Design review of a minibinder against VirK

The target is the VirK protein from Aquicella, or possibly one domain of it.

Target sequence: MKIHSIGLKAAALVTGFISPVCMASQALTSYDQLLQALHQGDDVKAIVYFDKCVLKPLPGIKMLKAESDTGGTSTRINFSIFSHYKVKTDAGQERYVIATSNTILTEHAALGLVHAYGRLRVYEDNSAEFHAAYYDAKTYALKGGANYLCRISSGADDGAVVLKE

Starting binder sequence: QPESQKEWLLRMMQKYMEEMFEEFFRMFEERIKENGGDSEEMAELLKELQEYIQMFQEQYQWFMRNQ

Predicted complex (target, then binder):
Amino acid sequence: MKIHSIGLKAAALVTGFISPVCMASQALTSYDQLLQALHQGDDVKAIVYFDKCVLKPLPGIKMLKAESDTGGTSTRINFSIFSHYKVKTDAGQERYVIATSNTILTEHAALGLVHAYGRLRVYEDNSAEFHAAYYDAKTYALKGGANYLCRISSGADDGAVVLKE
Amino acid sequence: QPESQKEWLLRMMQKYMEEMFEEFFRMFEERIKENGGDSEEMAELLKELQEYIQMFQEQYQWFMRNQ
Repeated sequence: MKIHSIGLKAAALVTGFISPVCMASQALTSYDQLLQALHQGDDVKAIVYFDKCVLKPLPGIKMLKAESDTGGTSTRINFSIFSHYKVKTDAGQERYVIATSNTILTEHAALGLVHAYGRLRVYEDNSAEFHAAYYDAKTYALKGGANYLCRISSGADDGAVVLKE
Repeated sequence: QPESQKEWLLRMMQKYMEEMFEEFFRMFEERIKENGGDSEEMAELLKELQEYIQMFQEQYQWFMRNQ
């Protein structure tokens, strides 16, 4: 009767382990989940779909109109290094933000070879800002930039910022 | 969840369009004060405004297609 005894213990163990162990990337759907994941030391990556964001003009900065020619509808940025702090809004209200940034030497279809600076800020209300700035590869002169106002993608909403650990 | 992603995006697009028009009106007023509304500078500013309006229209069309 080993099969009967093993079957009963296996049923109990299966009940205790029925929760699937997912080895694939998990979607994070909020500021709170992102903060928790980062504090646990998880590797988190973001994909930002710019066509689902609102492009905010940068007065006095050359607009990145040629970006539409590049097919650059999305970008990836990792939370390899991040900061968590308070900022003051234009209305004087304080909000917490989780921020990450990087700079890479790359080719921009309209600007040629540039240092591309990208910064993602995620706010408590699940809004996000992506700031792009492009600097001349040799002189570091600012050639152009853009700000994007976005939201975190959730299970209920198809937002522009997809967060995965 | 009181506000959907689509509702939020449309509200933000309206907010930024209003802010953009306010900024462009201020810039038009300054150009008129400084040099009496030089026609080349005013035409360049109008072209920039038209480009921003087109940008918002394209985003609106994209959002409406993805409902």

Every structure and every shift in binding described here is a prediction, not a measurement.

Round 1 makes Trp8Val and Tyr16His in the binder's first helix, and the pair is predicted to impair binding. Both changes shrink large aromatic side chains, but the model cannot place either this variant or the starting design reliably on the target, so contacts offer no explanation. Neither change is kept.

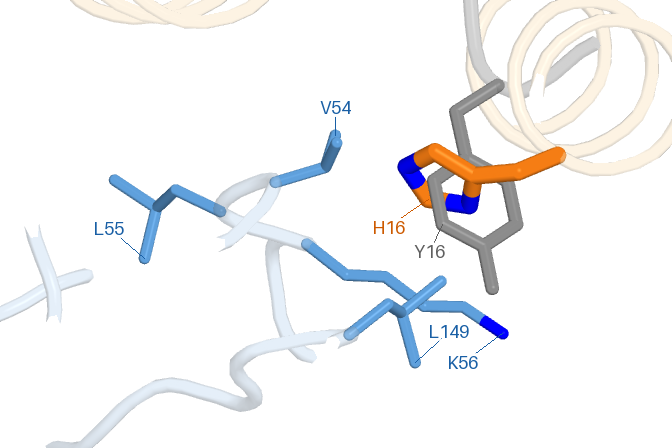
Tyr16His, with the old side chain in gray, the new one in orange, and target Val54, Leu55, Lys56 and Leu149 in blue. Each close-up shows one of several predicted models, with close polar atoms joined by dashes; only those that persist from model to model count as bonds in the text.

Round 2 combines Trp8Val with Tyr52Trp, in the second helix, and is expected to hurt. The binder's placement stays uncertain. Losing its Trp8 is common to both rounds and may be the cause, though neither isolates it. The starting design stands.

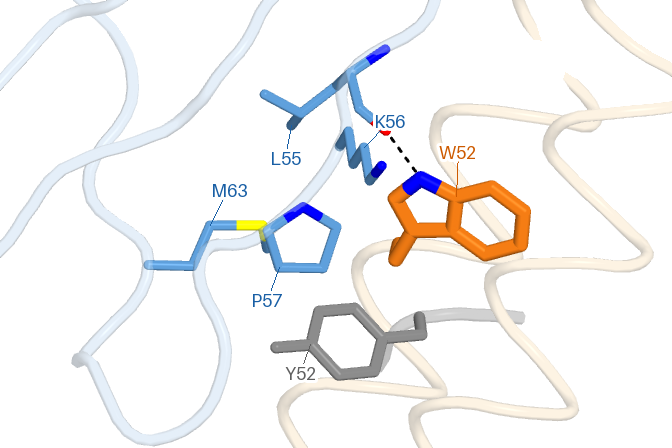
Tyr52Trp, with target Leu55, Lys56, Pro57 and Met63.

Round 3 tries Tyr16Glu and Phe56Tyr, one in each helix, and leaves predicted binding about the same. The variant does take up a defined position: its Glu16 forms a salt bridge with target Lys56 and lies against Val54 and Leu149, while its Tyr56 hydrogen-bonds to the backbone of target Leu55. These plausible contacts bring no overall gain, and both changes are dropped.

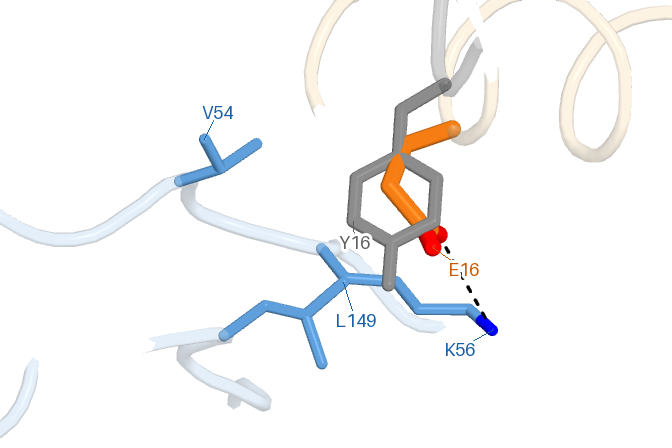
Tyr16Glu, with target Val54, Lys56 and Leu149.

Round 4 introduces Phe24Tyr and Tyr52Asn, and the design is more likely to bind, by the model. Unlike the start, it settles on the target, with Tyr24 of the first helix against target Pro59 and Asn52 of the second against target Pro57. A small side chain may fit more easily beside that rigid proline, but the credit cannot be divided. This becomes the best design so far.

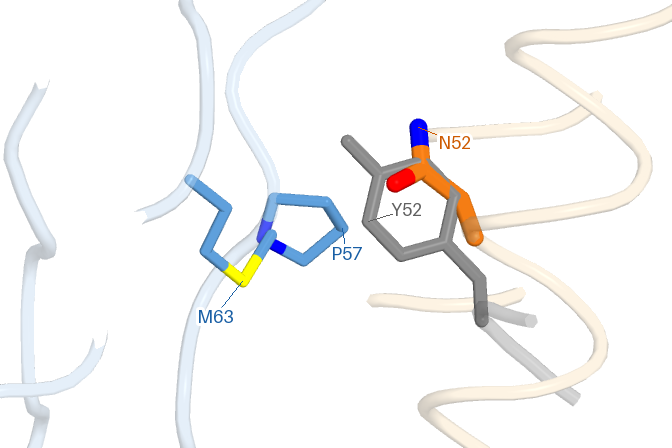
Tyr52Asn, with target Pro57 and Met63.

Round 5 makes Phe63Tyr, late in the second helix, with no appreciable effect on predicted binding. The phenylalanine only grazes target Asp51, Cys53 and Val54, and the tyrosine grazes just Asp51, so its hydroxyl seems to find little to do. Elsewhere, binder Trp8 reaches target Val54, and binder Tyr16 and Met20 replace Asn52 against target Pro57. The change is not kept.

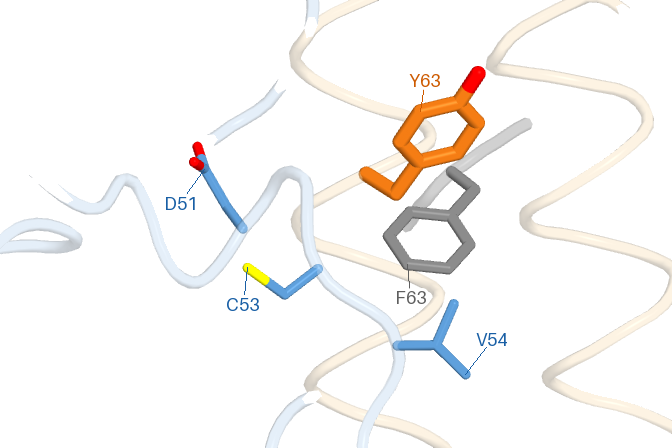
Phe63Tyr, with target Asp51, Cys53 and Val54.

Round 6 pairs Phe63Met with Gln67Asp, at the binder's C-terminus, and is predicted to destabilize the complex. Methionine gives up the ring's faint contacts, and position 67 has no lasting contact before or after. Binder Gln59 stops resting on target Leu55 and gains a hydrogen bond to the Cys53 backbone, while binder Met20 meets target Pro57. The lost packing may matter, but neither change can be singled out. Both are discarded.

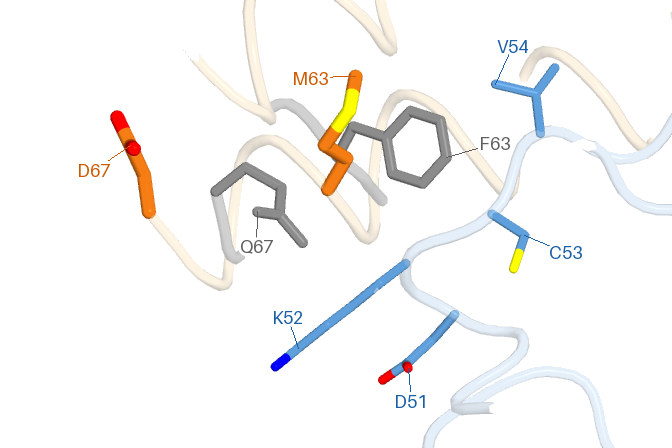
Phe63Met and Gln67Asp, with target Asp51, Lys52, Cys53 and Val54.

Round 7 makes Glu3Asn and Phe56Ala, which together are predicted to weaken binding greatly. In the best design so far, Glu3 in the N-terminal loop makes a backbone hydrogen bond to target Arg151, and binder Phe56 sits against target Pro57. The variant has no reliable placement. Aromatic rings pair well with proline, so cutting one back to a methyl group is the likelier cause, though it is not tested alone. Neither change survives.

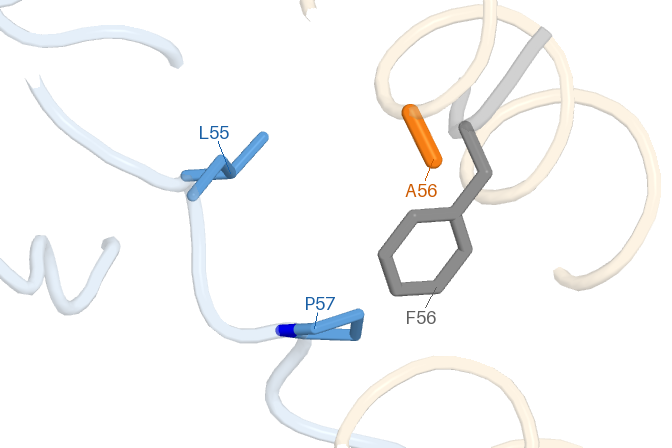
Phe56Ala, with target Leu55 and Pro57.

Round 8 tries Glu23Ser with Phe63Tyr and is expected neither to help nor to hurt. Position 23, in the first helix, touches target Pro59 as either glutamate or serine, suggesting that its charge matters little. The other contacts shift just as they do with Phe63Tyr alone. The round 4 design remains the best so far.

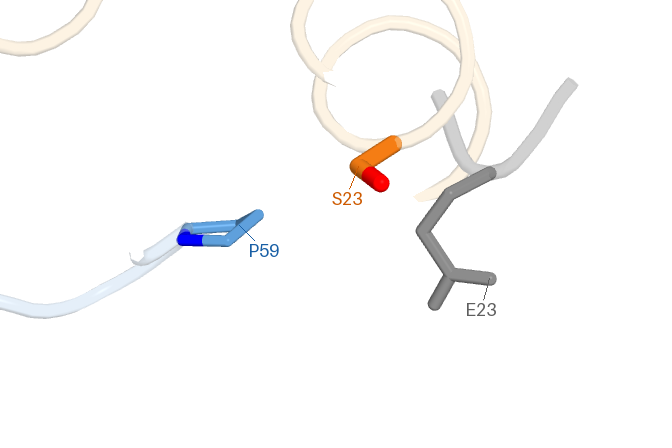
Glu23Ser, with target Pro59.

Round 9 makes Tyr16Glu on its own, and this is predicted to improve binding. The tyrosine lies against target Val54, Lys56 and Leu149, and the glutamate keeps the latter two. Binder Phe63 now meets target Val54 and binder Met20 meets target Pro57, while binder Met12 leaves target Leu149. A negative charge beside a lysine is a plausible benefit, although the salt bridge of round 3 does not appear here. That round's neutral result may reflect its different background or its second change. Glu16 is carried forward.

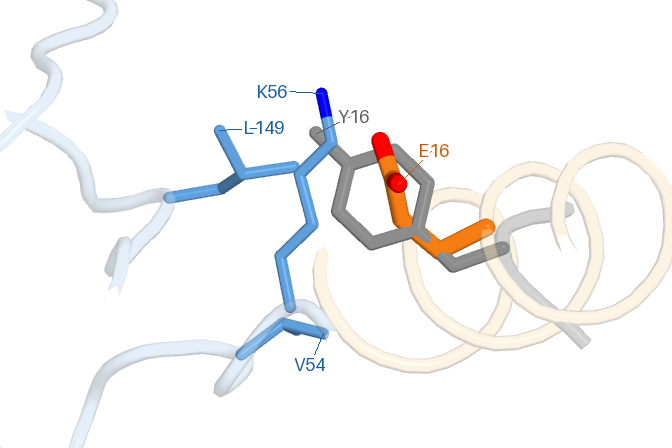
Tyr16Glu, with target Val54, Lys56 and Leu149.

Round 10 combines Trp8Gln and Gln59Ile, leaving the design far less likely to bind, by the model. Beforehand, binder Trp8 spreads across Leu149, Cys150 and Arg151 on one target strand, and binder Gln59 rests on Leu55 in another, hydrogen-bonding to its backbone. Afterward the binder cannot be placed with confidence. Glutamine lacks the broad indole face and isoleucine has no side-chain hydrogen bond to offer, so either loss could be responsible. Both changes are rejected.

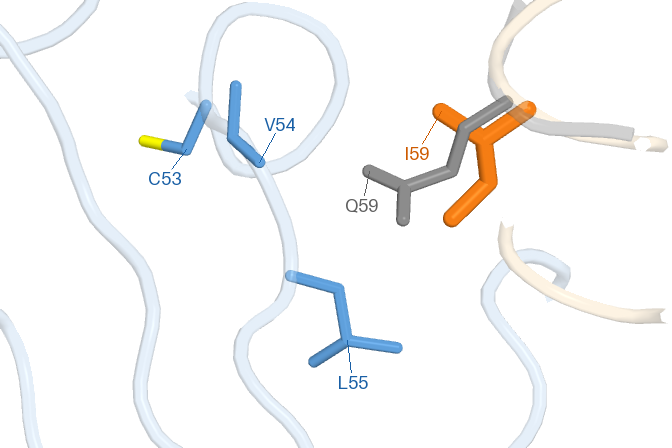
Gln59Ile, with target Cys53, Val54 and Leu55.

Round 11 makes Met12Thr in the first helix and is predicted to stabilize the complex. Where methionine only brushes target Val54, threonine fits against both Val54 and Leu149, and binder Gln59 also gains contact with that valine. The short, branched side chain probably suits the space over these strands better than a long, flexible one. Thr12 joins the best design so far.

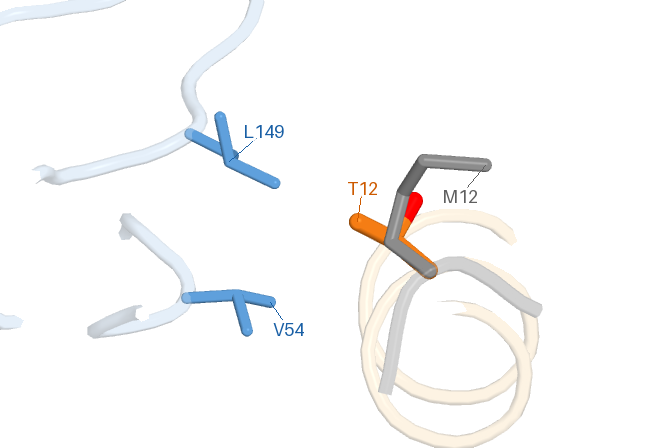
Met12Thr, with target Val54 and Leu149.

Round 12 brings Gln5Asn and Met13Ile to the first helix, and binding is predicted to strengthen. Binder Gln5 hydrogen-bonds to target Arg151 and the Lys52 backbone and touches Asp158. The shorter asparagine keeps the Lys52 bond, releases Arg151 and settles against a target loop, touching Asp158 and Gly159, bonding to the Asp158 backbone and pairing backbone to backbone with Asp157. Binder Ile13 touches target Val54, as the methionine does.

Elsewhere, binder Glu3 gains a salt bridge with target Arg151, and binder Leu9 and Met55 reach target Lys52 and Lys56, respectively. Binder Met20 leaves target Pro57, and binder Glu23 and Tyr24 leave target Pro59. The new polar network may explain the gain, but the changes are not tested separately. Both are carried forward.

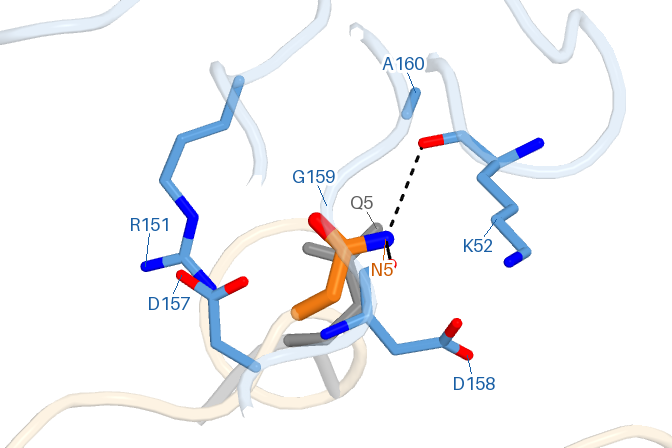
Gln5Asn, with target Lys52, Arg151, Asp157, Asp158, Gly159 and Ala160.

Round 13 makes Lys33Arg, and predicted binding is essentially unchanged. This first-helix position keeps its positive charge and has no persistent contact with the target in either form. The lysine stays.

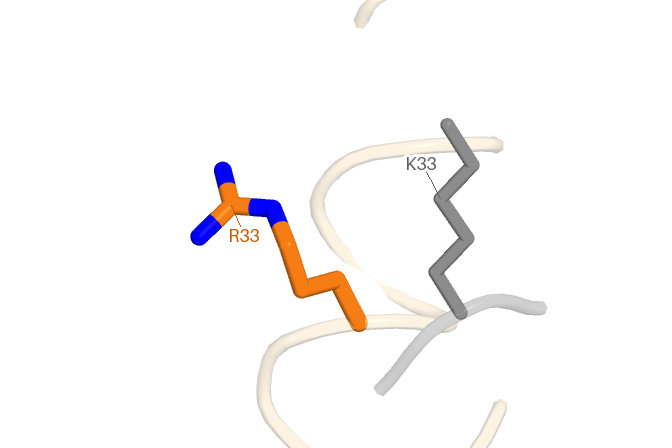
Lys33Arg, with no target residue near enough to be drawn.

Round 14 tests Phe56His, which is expected to hurt. Phenylalanine sits against target Val54 and Pro57, whereas histidine only skims those residues and Leu55. Binder Asn5 loses its bond to the target Lys52 backbone and binder Met55 leaves target Lys56, although binder Glu48 gains a bond to the target Gly60 backbone. The smaller, more polar ring probably covers this nonpolar patch less well. Phe56 is retained.

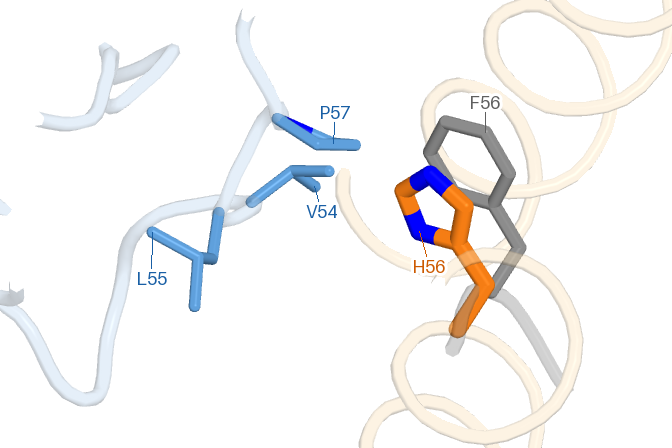
Phe56His, with target Val54, Leu55 and Pro57.

Round 15 makes Trp62Tyr in the second helix, and the design is about as likely to bind as before, by the model. Tryptophan leans on target Asp51, which tyrosine hardly reaches, so that contact appears to contribute little. The change is not adopted.

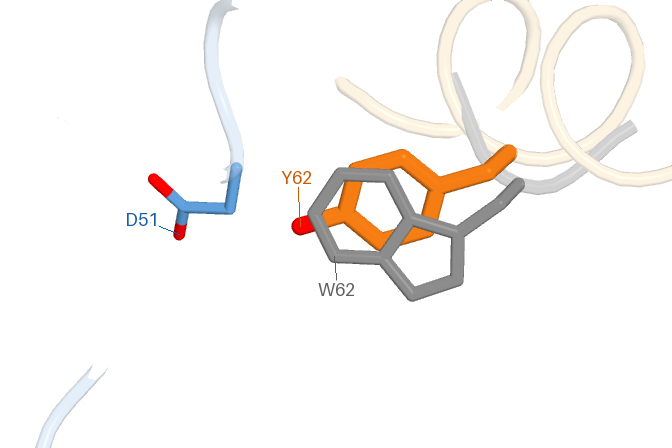
Trp62Tyr, with target Asp51.

Round 16 pairs Glu3Met with Met55Thr, and predicted binding holds about level. Binder position 3 loses its salt bridge to target Arg151 but keeps the backbone hydrogen bond. In the second helix, Met55 spans target Leu55, Lys56 and Pro57, while threonine reaches only Pro57. Binder Trp62 also leaves target Asp51. These contacts may be dispensable, or may be offset as binder Glu48 bonds to the target Gly60 backbone and binder Phe56 meets target Lys56. Neither change is kept.

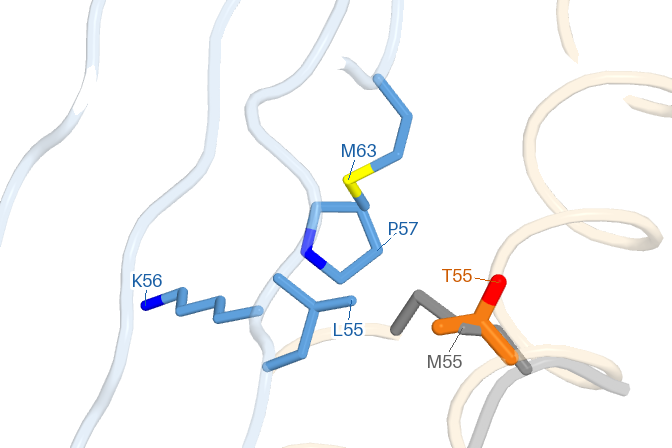
Met55Thr, with target Leu55, Lys56, Pro57 and Met63.

Round 17 combines Glu3Met with Phe56Tyr and is predicted neither to strengthen nor to weaken binding. Again the salt bridge to target Arg151 goes, the backbone bond stays, and binder Glu48 bonds to the target Gly60 backbone. Tyrosine covers target Val54 and Pro57 as phenylalanine does, suggesting that their shared six-membered ring is what suits this patch. The best design so far is unchanged.

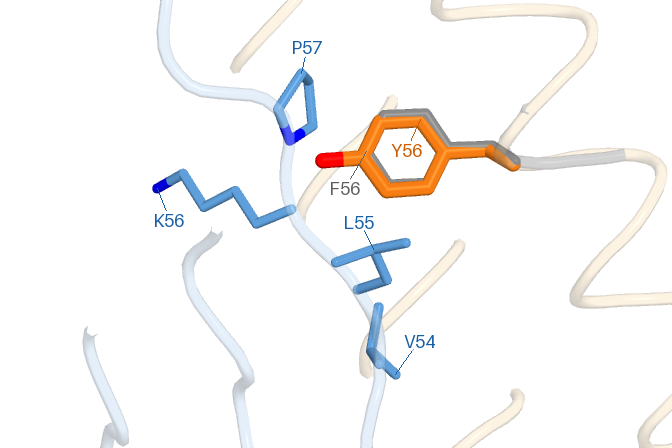
Phe56Tyr, with target Val54, Leu55, Lys56 and Pro57.

Round 18 makes Leu9Ala and Leu49Tyr, a pair predicted to impair binding severely. Leu9, in the first helix, lies against target Lys52 and Cys53, while Leu49, in the second, has no regular target contact. The variant loses its defined position on the target. Alanine may leave a gap at the interface, or tyrosine may disturb the packing between the helices, and the contacts cannot say which. Both changes are dropped.

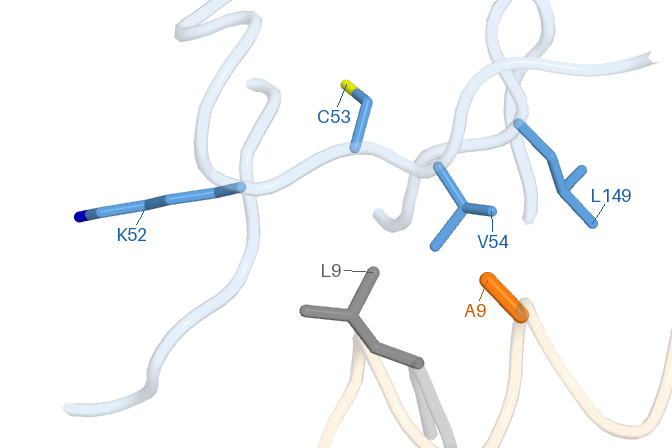
Leu9Ala, with target Lys52, Cys53, Val54 and Leu149.

The best design overall comes from round 12 and carries Gln5Asn, Met12Thr, Met13Ile, Tyr16Glu, Phe24Tyr and Tyr52Asn. By the model, it is far more likely to bind than the start, and its interface is predicted with confidence.

Final binder sequence: QPESNKEWLLRTIQKEMEEMFEEYFRMFEERIKENGGDSEEMAELLKELQENIQMFQEQYQWFMRNQ

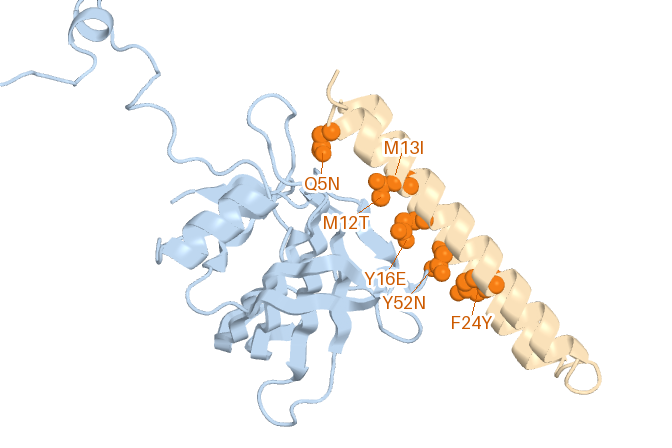
The final complex, with the target in pale blue, the binder in pale orange, and side chains that differ from the start as orange spheres.

The predictions favor a binder that covers the target strands at Val54 to Pro57 and Leu149 to Arg151 and hydrogen-bonds to exposed backbone nearby. On the first helix, the clearest preferences, each shown by a single change, are a compact threonine at 12 against target Val54 and Leu149 and an acidic glutamate at 16, which forms a salt bridge with target Lys56 in the final complex. With evidence only from paired changes, the predictions also favor a broad aromatic at 8, branched nonpolar side chains at 9 and 13, and a short amide at 5 for the target loop around Asp158.

On the second helix, they favor phenylalanine at 56 over target Val54 and Pro57, with tyrosine apparently tolerated. Paired changes also point to a small polar residue at 52 and a glutamine at 59 that can bond to the target Leu55 backbone. Binder positions 3, 23, 33, 55 and 62 accept the substitutions tried, and 63 accepts tyrosine. The predictions argue against histidine at 56 and, less certainly, against shrinking the side chains at 8 or 9, removing the ring at 56 or the amide at 59, adding bulk at 49, or combining Phe63Met with Gln67Asp.